Client: The target is KRAB-A domain-containing protein 2-like from Polyphaga, possibly a single domain of it: MEKEEPLSDMKNRFNNRLTELVSVKSQNSQIFTKTAYMEMIKKVKNSKSKQTNKTPSDYQRLRRFDVMTIREVEKLIVPVKEDNVIKYYVHTEEIFDTLRDLHITIGHGGRNRMEKEVHSKFKNITREMIVIYLNLCMTCQKKH

The starting nanobody is: EVQLVESGGGLVQAGGSLRLSCVASGITVKDYILAWYRQPPGNERDWVATILLGNIAYADSVKGRFTVSRDNAKNTLYLQMNSLEPEDTATYYCWDKANRIWGQGTLVTVSS

Modelled complex:
């Protein structure tokens, strides 16, 4: 009979494995700490505020990022296209809670459902991160 | 702007040690995801180690021999390399994942 793992222990184990995952991923993947995330918001806002004379760096940044205010909080998003789909970037300090909250909302659904929901809403949460979370979720492990 | 400057490379005999430094400006080493990569002659860059808010991961080939540390006051990331082997010969790069910025690299040559 196994005891239920405390949520804080699950989060720590997720974050340790996230460090390993971030280490082996392509240098092109976009993963932020909270500090780096907030600095990118600042850079995006500065790039947008230029009426003229944007640098190549400004244009590159604005192709990848925009900022949207949701309930008084600034969020980094993918620039909205014709389909009006909003996809969020997350930072490393919120990934676990984001995955946990979403997984509970879909009733502890499996990997395919989880990937669908995550990838419809988030740009920089990868399949591998979802797998790490699901392997730690005791409710899903007990469903053998 | 963000800059990363590596130093400490050189020629060393097998079994020897070197400590590489990566001095950062425009970011803080304690608050950013930073990594060491290496590029052996004629090959692609290979991941060596990553630090994420105090958690450190190492490539299998360097575990137990290499150690990452940092000095937050000097805004510097270190790679201590012990028990060096000729296969460790490479240009070593510091990488800032958030800004996608590489340093210029520092060459390490391990002779037999």

Where do they meet?

Consultant: Mainly along the target's loop from K25 to T33 and nearby helical residues, including T19, S23, T35, A36, K43 and R64. Numbering is sequential along each chain, with no antibody scheme. Every structure and effect here comes from computational prediction, not measurement. Each trial is compared with the baseline, the best design so far.

Client: What does T50N in the binder's CDR2 do?

Consultant: Predicted affinity is about the same, so T50 stays. Threonine packs against the target's S23 and hydrogen-bonds to it. Asparagine keeps the packing and bonds to the target's T19 backbone instead, so one small polar group seems able to replace another.

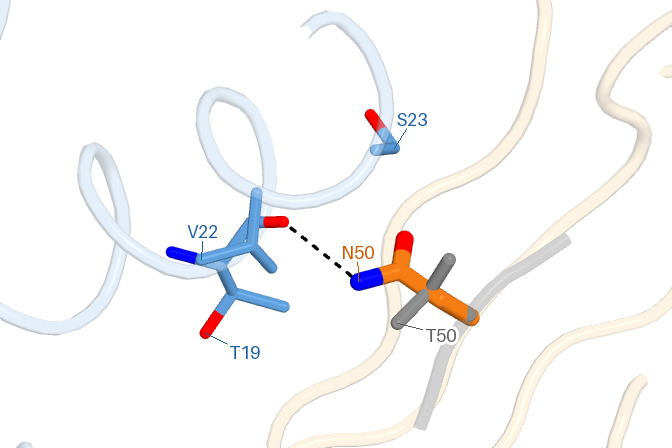
T50N is shown near the target's T19, V22 and S23, with the old side chain gray, the new one orange and target residues blue. In every panel, a dashed line is a polar contact in that particular model; only those that persist from model to model count as bonds in the text.

Client: And T50H?

Consultant: Predicted affinity is lower. Histidine cannot be placed reliably, so its contacts are unknown. The ring may be too bulky for the spot threonine occupies beside the target's S23.

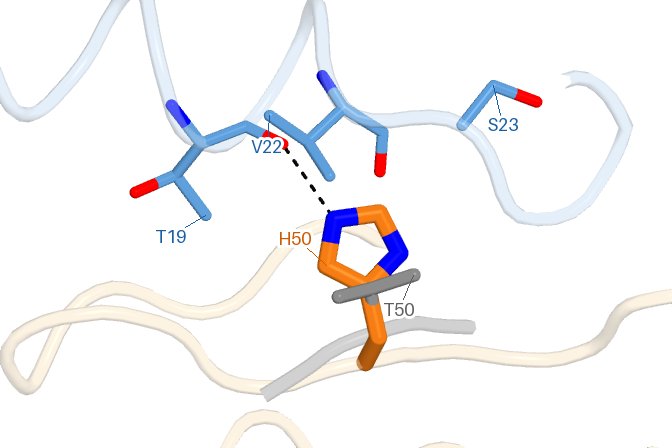
T50H is shown with the target's T19, V22 and S23.

Client: What about T50Y?

Consultant: It is expected to reduce affinity. Tyrosine rests on the target's V22 and S23 but loses the hydrogen bond, and the binder's L53 comes away from the target's T33. A large ring apparently makes a poor substitute for that short polar contact.

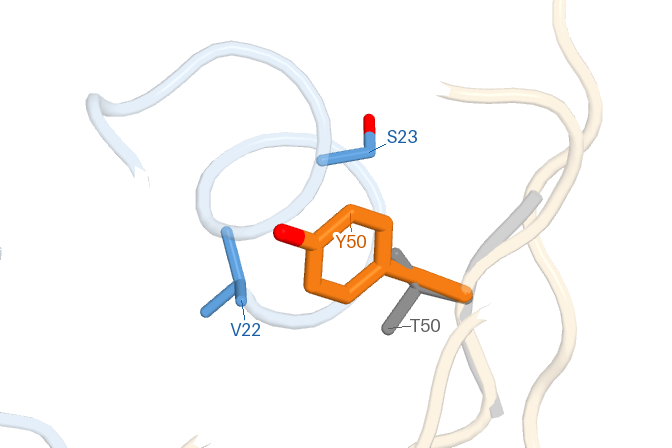
T50Y is shown beside the target's V22 and S23.

Client: How does D31L in CDR1 fare?

Consultant: It lowers predicted affinity. Both residues lie against the target's T35 and bond through their own backbone to its T33, so the contacts do not explain the drop.

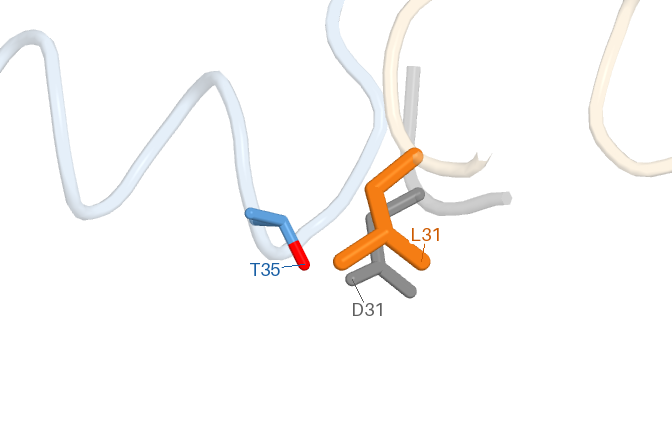
D31L is shown next to the target's T35.

Client: What happens with N99D in CDR3?

Consultant: Predicted affinity is higher, and the change enters the baseline. Asparagine's hydrogen bond to the target's K43 becomes a salt bridge. Aspartate is nearly the same shape, so its negative charge, facing the positive lysine, is the likely reason.

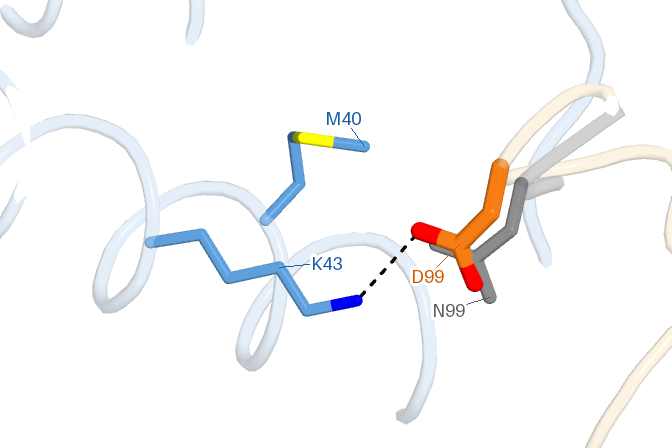
N99D is shown with the target's M40 and K43.

Client: And A35Q in CDR1?

Consultant: This is expected to enhance affinity, and it is carried forward. Alanine has no consistent contact, while the longer glutamine just grazes the target's V22 and S23. It may fill a little space, but the contacts explain the gain poorly, especially as the binder's K97 loses a bond to the target's S29 backbone.

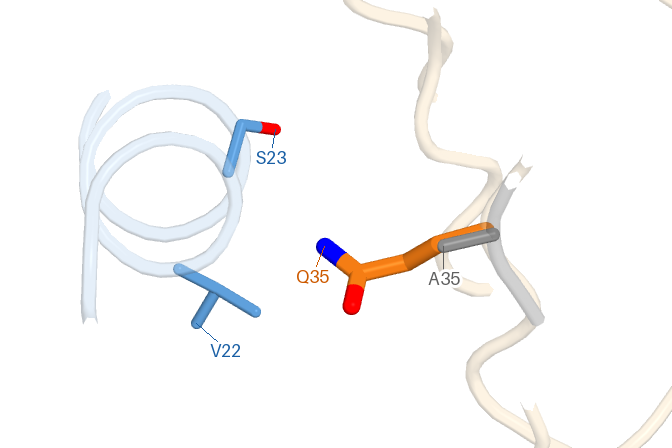
A35Q is shown near the target's V22 and S23.

Client: What does N55L in CDR2 do?

Consultant: Predicted affinity comes out lower. Either side chain sits against the target's T19. Elsewhere, the binder's W47 gains contact with the target's V24, while the binder's L53 loses the target's E93. Leucine may shift the loop without offering anything new at T19.

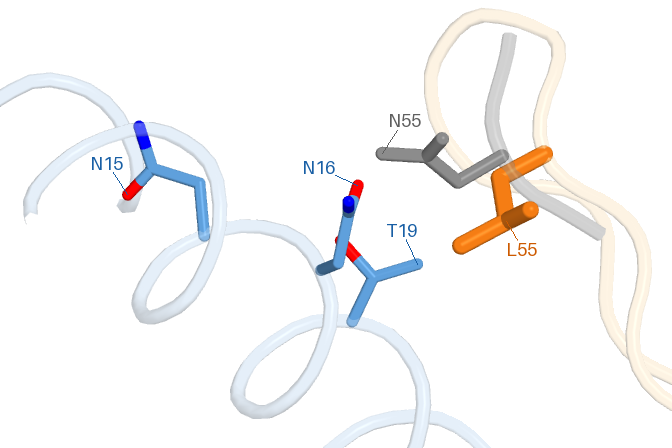
N55L is shown with the target's N15, N16 and T19.

Client: How about D31H?

Consultant: It is expected to reduce affinity. As with leucine, the backbone bond to the target's T33 and the packing on its T35 survive. Aspartate's small size or charge may matter, but no contact shows why.

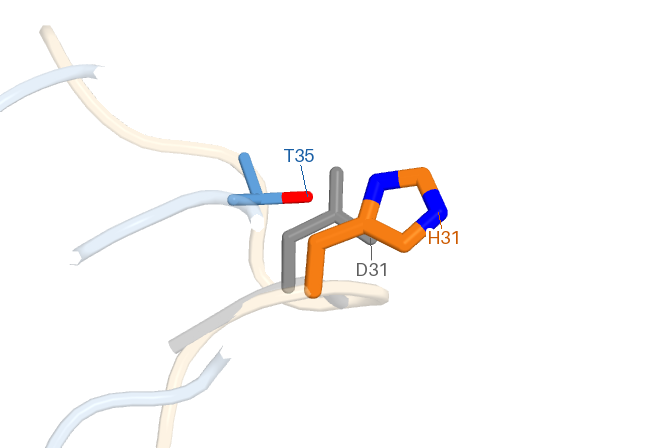
D31H is shown beside the target's T35.

Client: And R100Q in CDR3?

Consultant: Predicted affinity hardly moves, so the baseline keeps R100. Arginine hydrogen-bonds to the target's Q30 and N28 backbone, but lies against its R64, another positive charge. Glutamine gives up those bonds and forms one with R64. Relief from repulsion plausibly offsets the lost contacts.

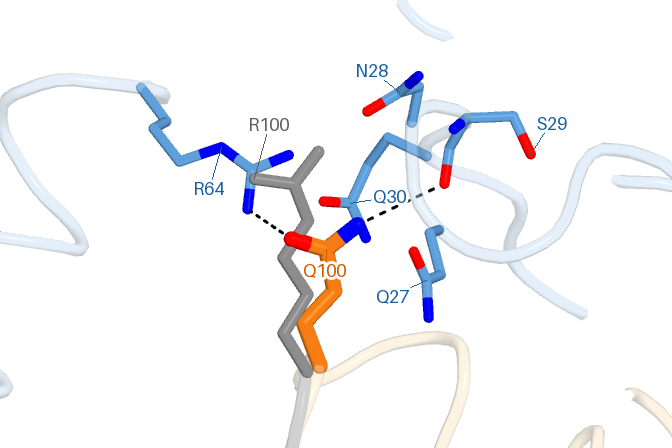
R100Q is shown with the target's Q27 through Q30 and R64.

Client: What about L52V in CDR2 together with R100Q?

Consultant: The pair gives higher predicted affinity, and both join the baseline. Leucine packs against the target's T19 and T92, whereas the shorter valine only brushes T19, V22 and S23. The binder's Q100 trades the repulsion for hydrogen bonds to the target's R64 and the backbone of Q27 and S29.

The binder's Y37 also gains a bond to the target's Q27 backbone, and its T50 now bonds to the backbone of S23, although its L53 loses the target's E93. Since R100Q alone makes little difference, valine may let the binder settle differently, but L52V is not tested alone, and the gain may need both.

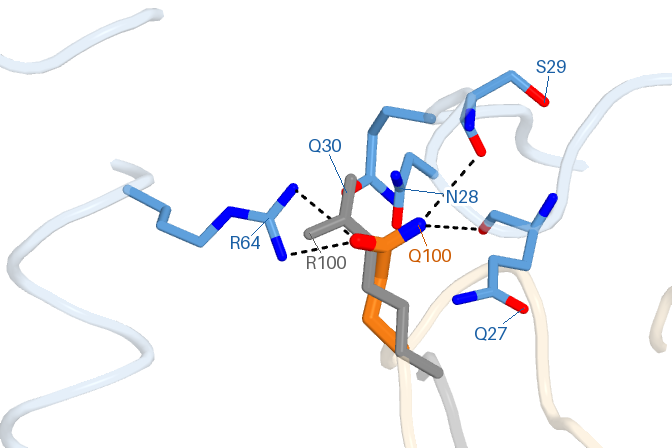
R100Q, one change of the pair, is shown with the target's Q27 through Q30 and R64.

Client: What does K97L in CDR3 do?

Consultant: It leaves predicted affinity about level, and K97 stays. Lysine bonds to the target's S29 and S26 backbone and packs against its I31. Leucine's side chain cannot hydrogen-bond, and rests on Q27 and S29. The binder's Q35 gains a bond to the target's K25 backbone, and its A98 switches its backbone bond from the target's Q30 to R64. These rearrangements may compensate.

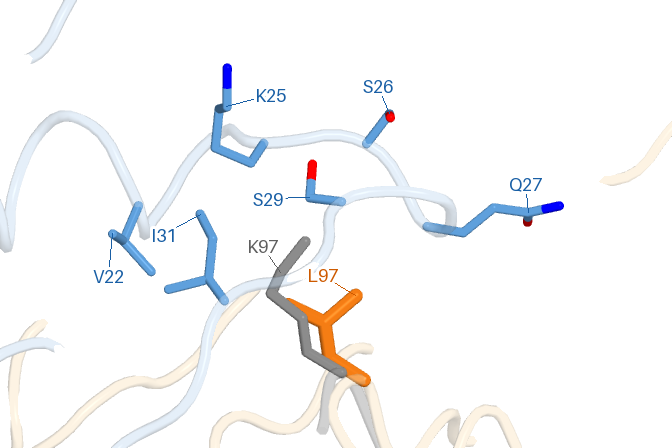
K97L is shown with the target's V22, K25, S26, Q27, S29 and I31.

Client: And T50G?

Consultant: Predicted affinity is much lower. With no side chain, glycine loses both the packing on the target's S23 and the bond to its backbone. The binder's L53 moves from the target's T33 to T92, and its W95 loses a bond to the target's Q27 backbone. Threonine seems to help seat the wider interface.

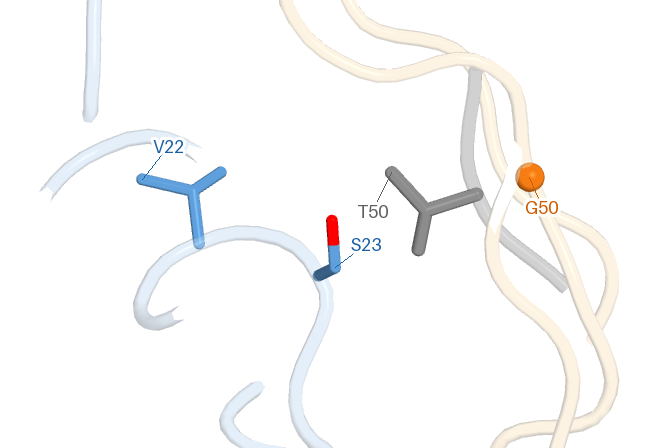
T50G is shown near the target's V22 and S23.

Client: How does Y32W in CDR1 fare?

Consultant: It is expected to reduce affinity sharply. Tyrosine sits against the target's A36, and tryptophan reaches E39 as well. However, the binder's Y37 loses its packing on the target's Q27, and its W95 loses the backbone bond there. The larger ring may push the binder out of position.

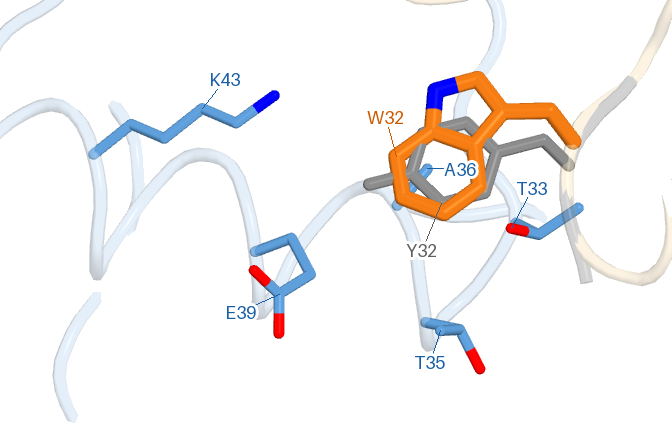
Y32W is shown with the target's T33, T35, A36, E39 and K43.

Client: What about L53T in CDR2 with Q100R?

Consultant: Together they lower predicted affinity. Threonine loses leucine's packing on the target's T33. Arginine bonds to the target's Q30 and N28 backbone, but gives up glutamine's bonds to Q27, S29 and R64 and again puts a positive charge beside R64. Either change could contribute, and this trial cannot separate them.

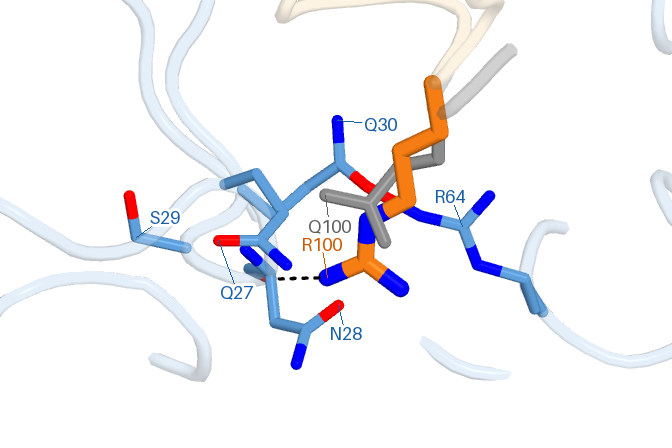
Q100R, one change of the pair, is shown with the target's Q27 through Q30 and R64.

Client: And T50M?

Consultant: Predicted affinity is far lower. Methionine still touches the target's S23 but loses the hydrogen bond. The binder's Y37 and W95 lose their bonds to the target's Q27 backbone, and its L53 leaves the target's T33. Taken together, the variants suggest that position 50 needs a compact side chain that can hydrogen-bond.

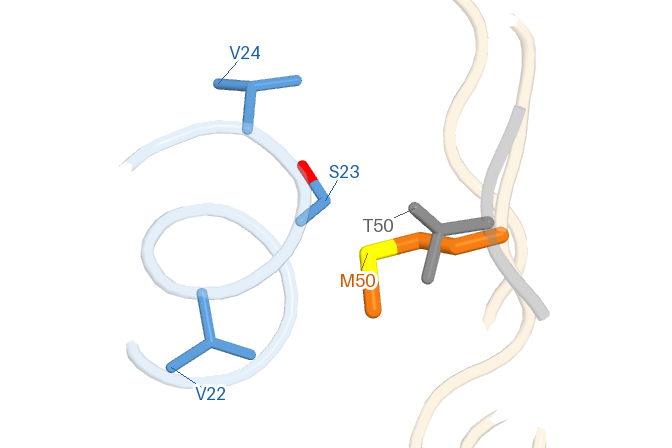
T50M is shown beside the target's V22, S23 and V24.

Client: What happens with I27Y in CDR1?

Consultant: A large reduction in affinity is expected. Isoleucine makes only glancing contact with the target's K43, and tyrosine's placement is uncertain. The contacts give no explanation, though I27 might support the shape of its own loop.

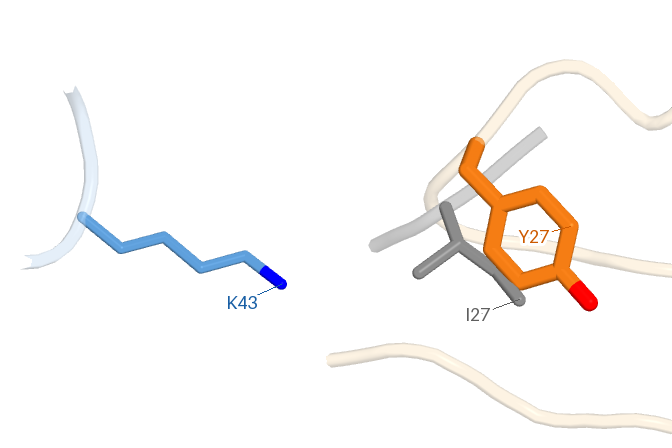
I27Y is shown with the target's K43.

Client: And Y32Q?

Consultant: This gives much lower predicted affinity. Glutamine stays against the target's A36 and adds a hydrogen bond to E39. Yet the binder's D31 loses contact with the target's T35, its Y37 loses the bond to the target's Q27 backbone, and its Q100 stops packing on the target's R64. Both replacements for Y32 reach E39 while disturbing contacts elsewhere, which suggests that tyrosine's shape matters more than the extra contact.

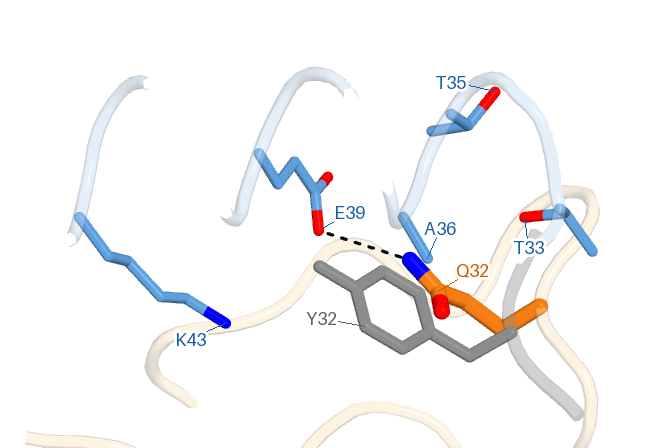
Y32Q is shown with the target's T33, T35, A36, E39 and K43.

Client: Which design comes out best overall?

Consultant: The one carrying A35Q, L52V, N99D and R100Q. Its predicted affinity is far higher than the starting design's, and its interface is modelled with confidence. Its sequence is: EVQLVESGGGLVQAGGSLRLSCVASGITVKDYILQWYRQPPGNERDWVATIVLGNIAYADSVKGRFTVSRDNAKNTLYLQMNSLEPEDTATYYCWDKADQIWGQGTLVTVSS

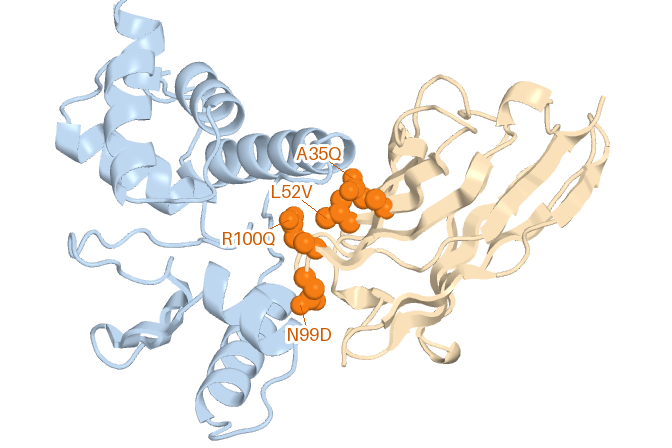
The whole final complex is shown with the target pale blue, the binder pale orange and side chains that differ from the start as orange spheres.

Client: So what does this target want from a binder?

Consultant: The predictions favor a compact polar residue at binder position 50 beside the target's S23, tyrosine at 32 against its A36, and a negative charge at 99 facing its K43. They favor glutamine at 35, and valine at 52 paired with a neutral glutamine at 100 beside the target's R64.

The target's loop offers backbone hydrogen bonds to the binder's Y37, W95, K97, A98 and Q100, although leucine is tolerated at 97. Bonds to the Q27 backbone look worth protecting, since several of the largest predicted drops coincide with losing one or both. The predictions also favor keeping the binder's I27, D31 and N55, and more tentatively its L53 against the target's T33.

They argue against glycine or bulky side chains at binder position 50, a larger ring or a flexible polar side chain at 32, and new local contacts that come at the cost of the hold on the target's loop.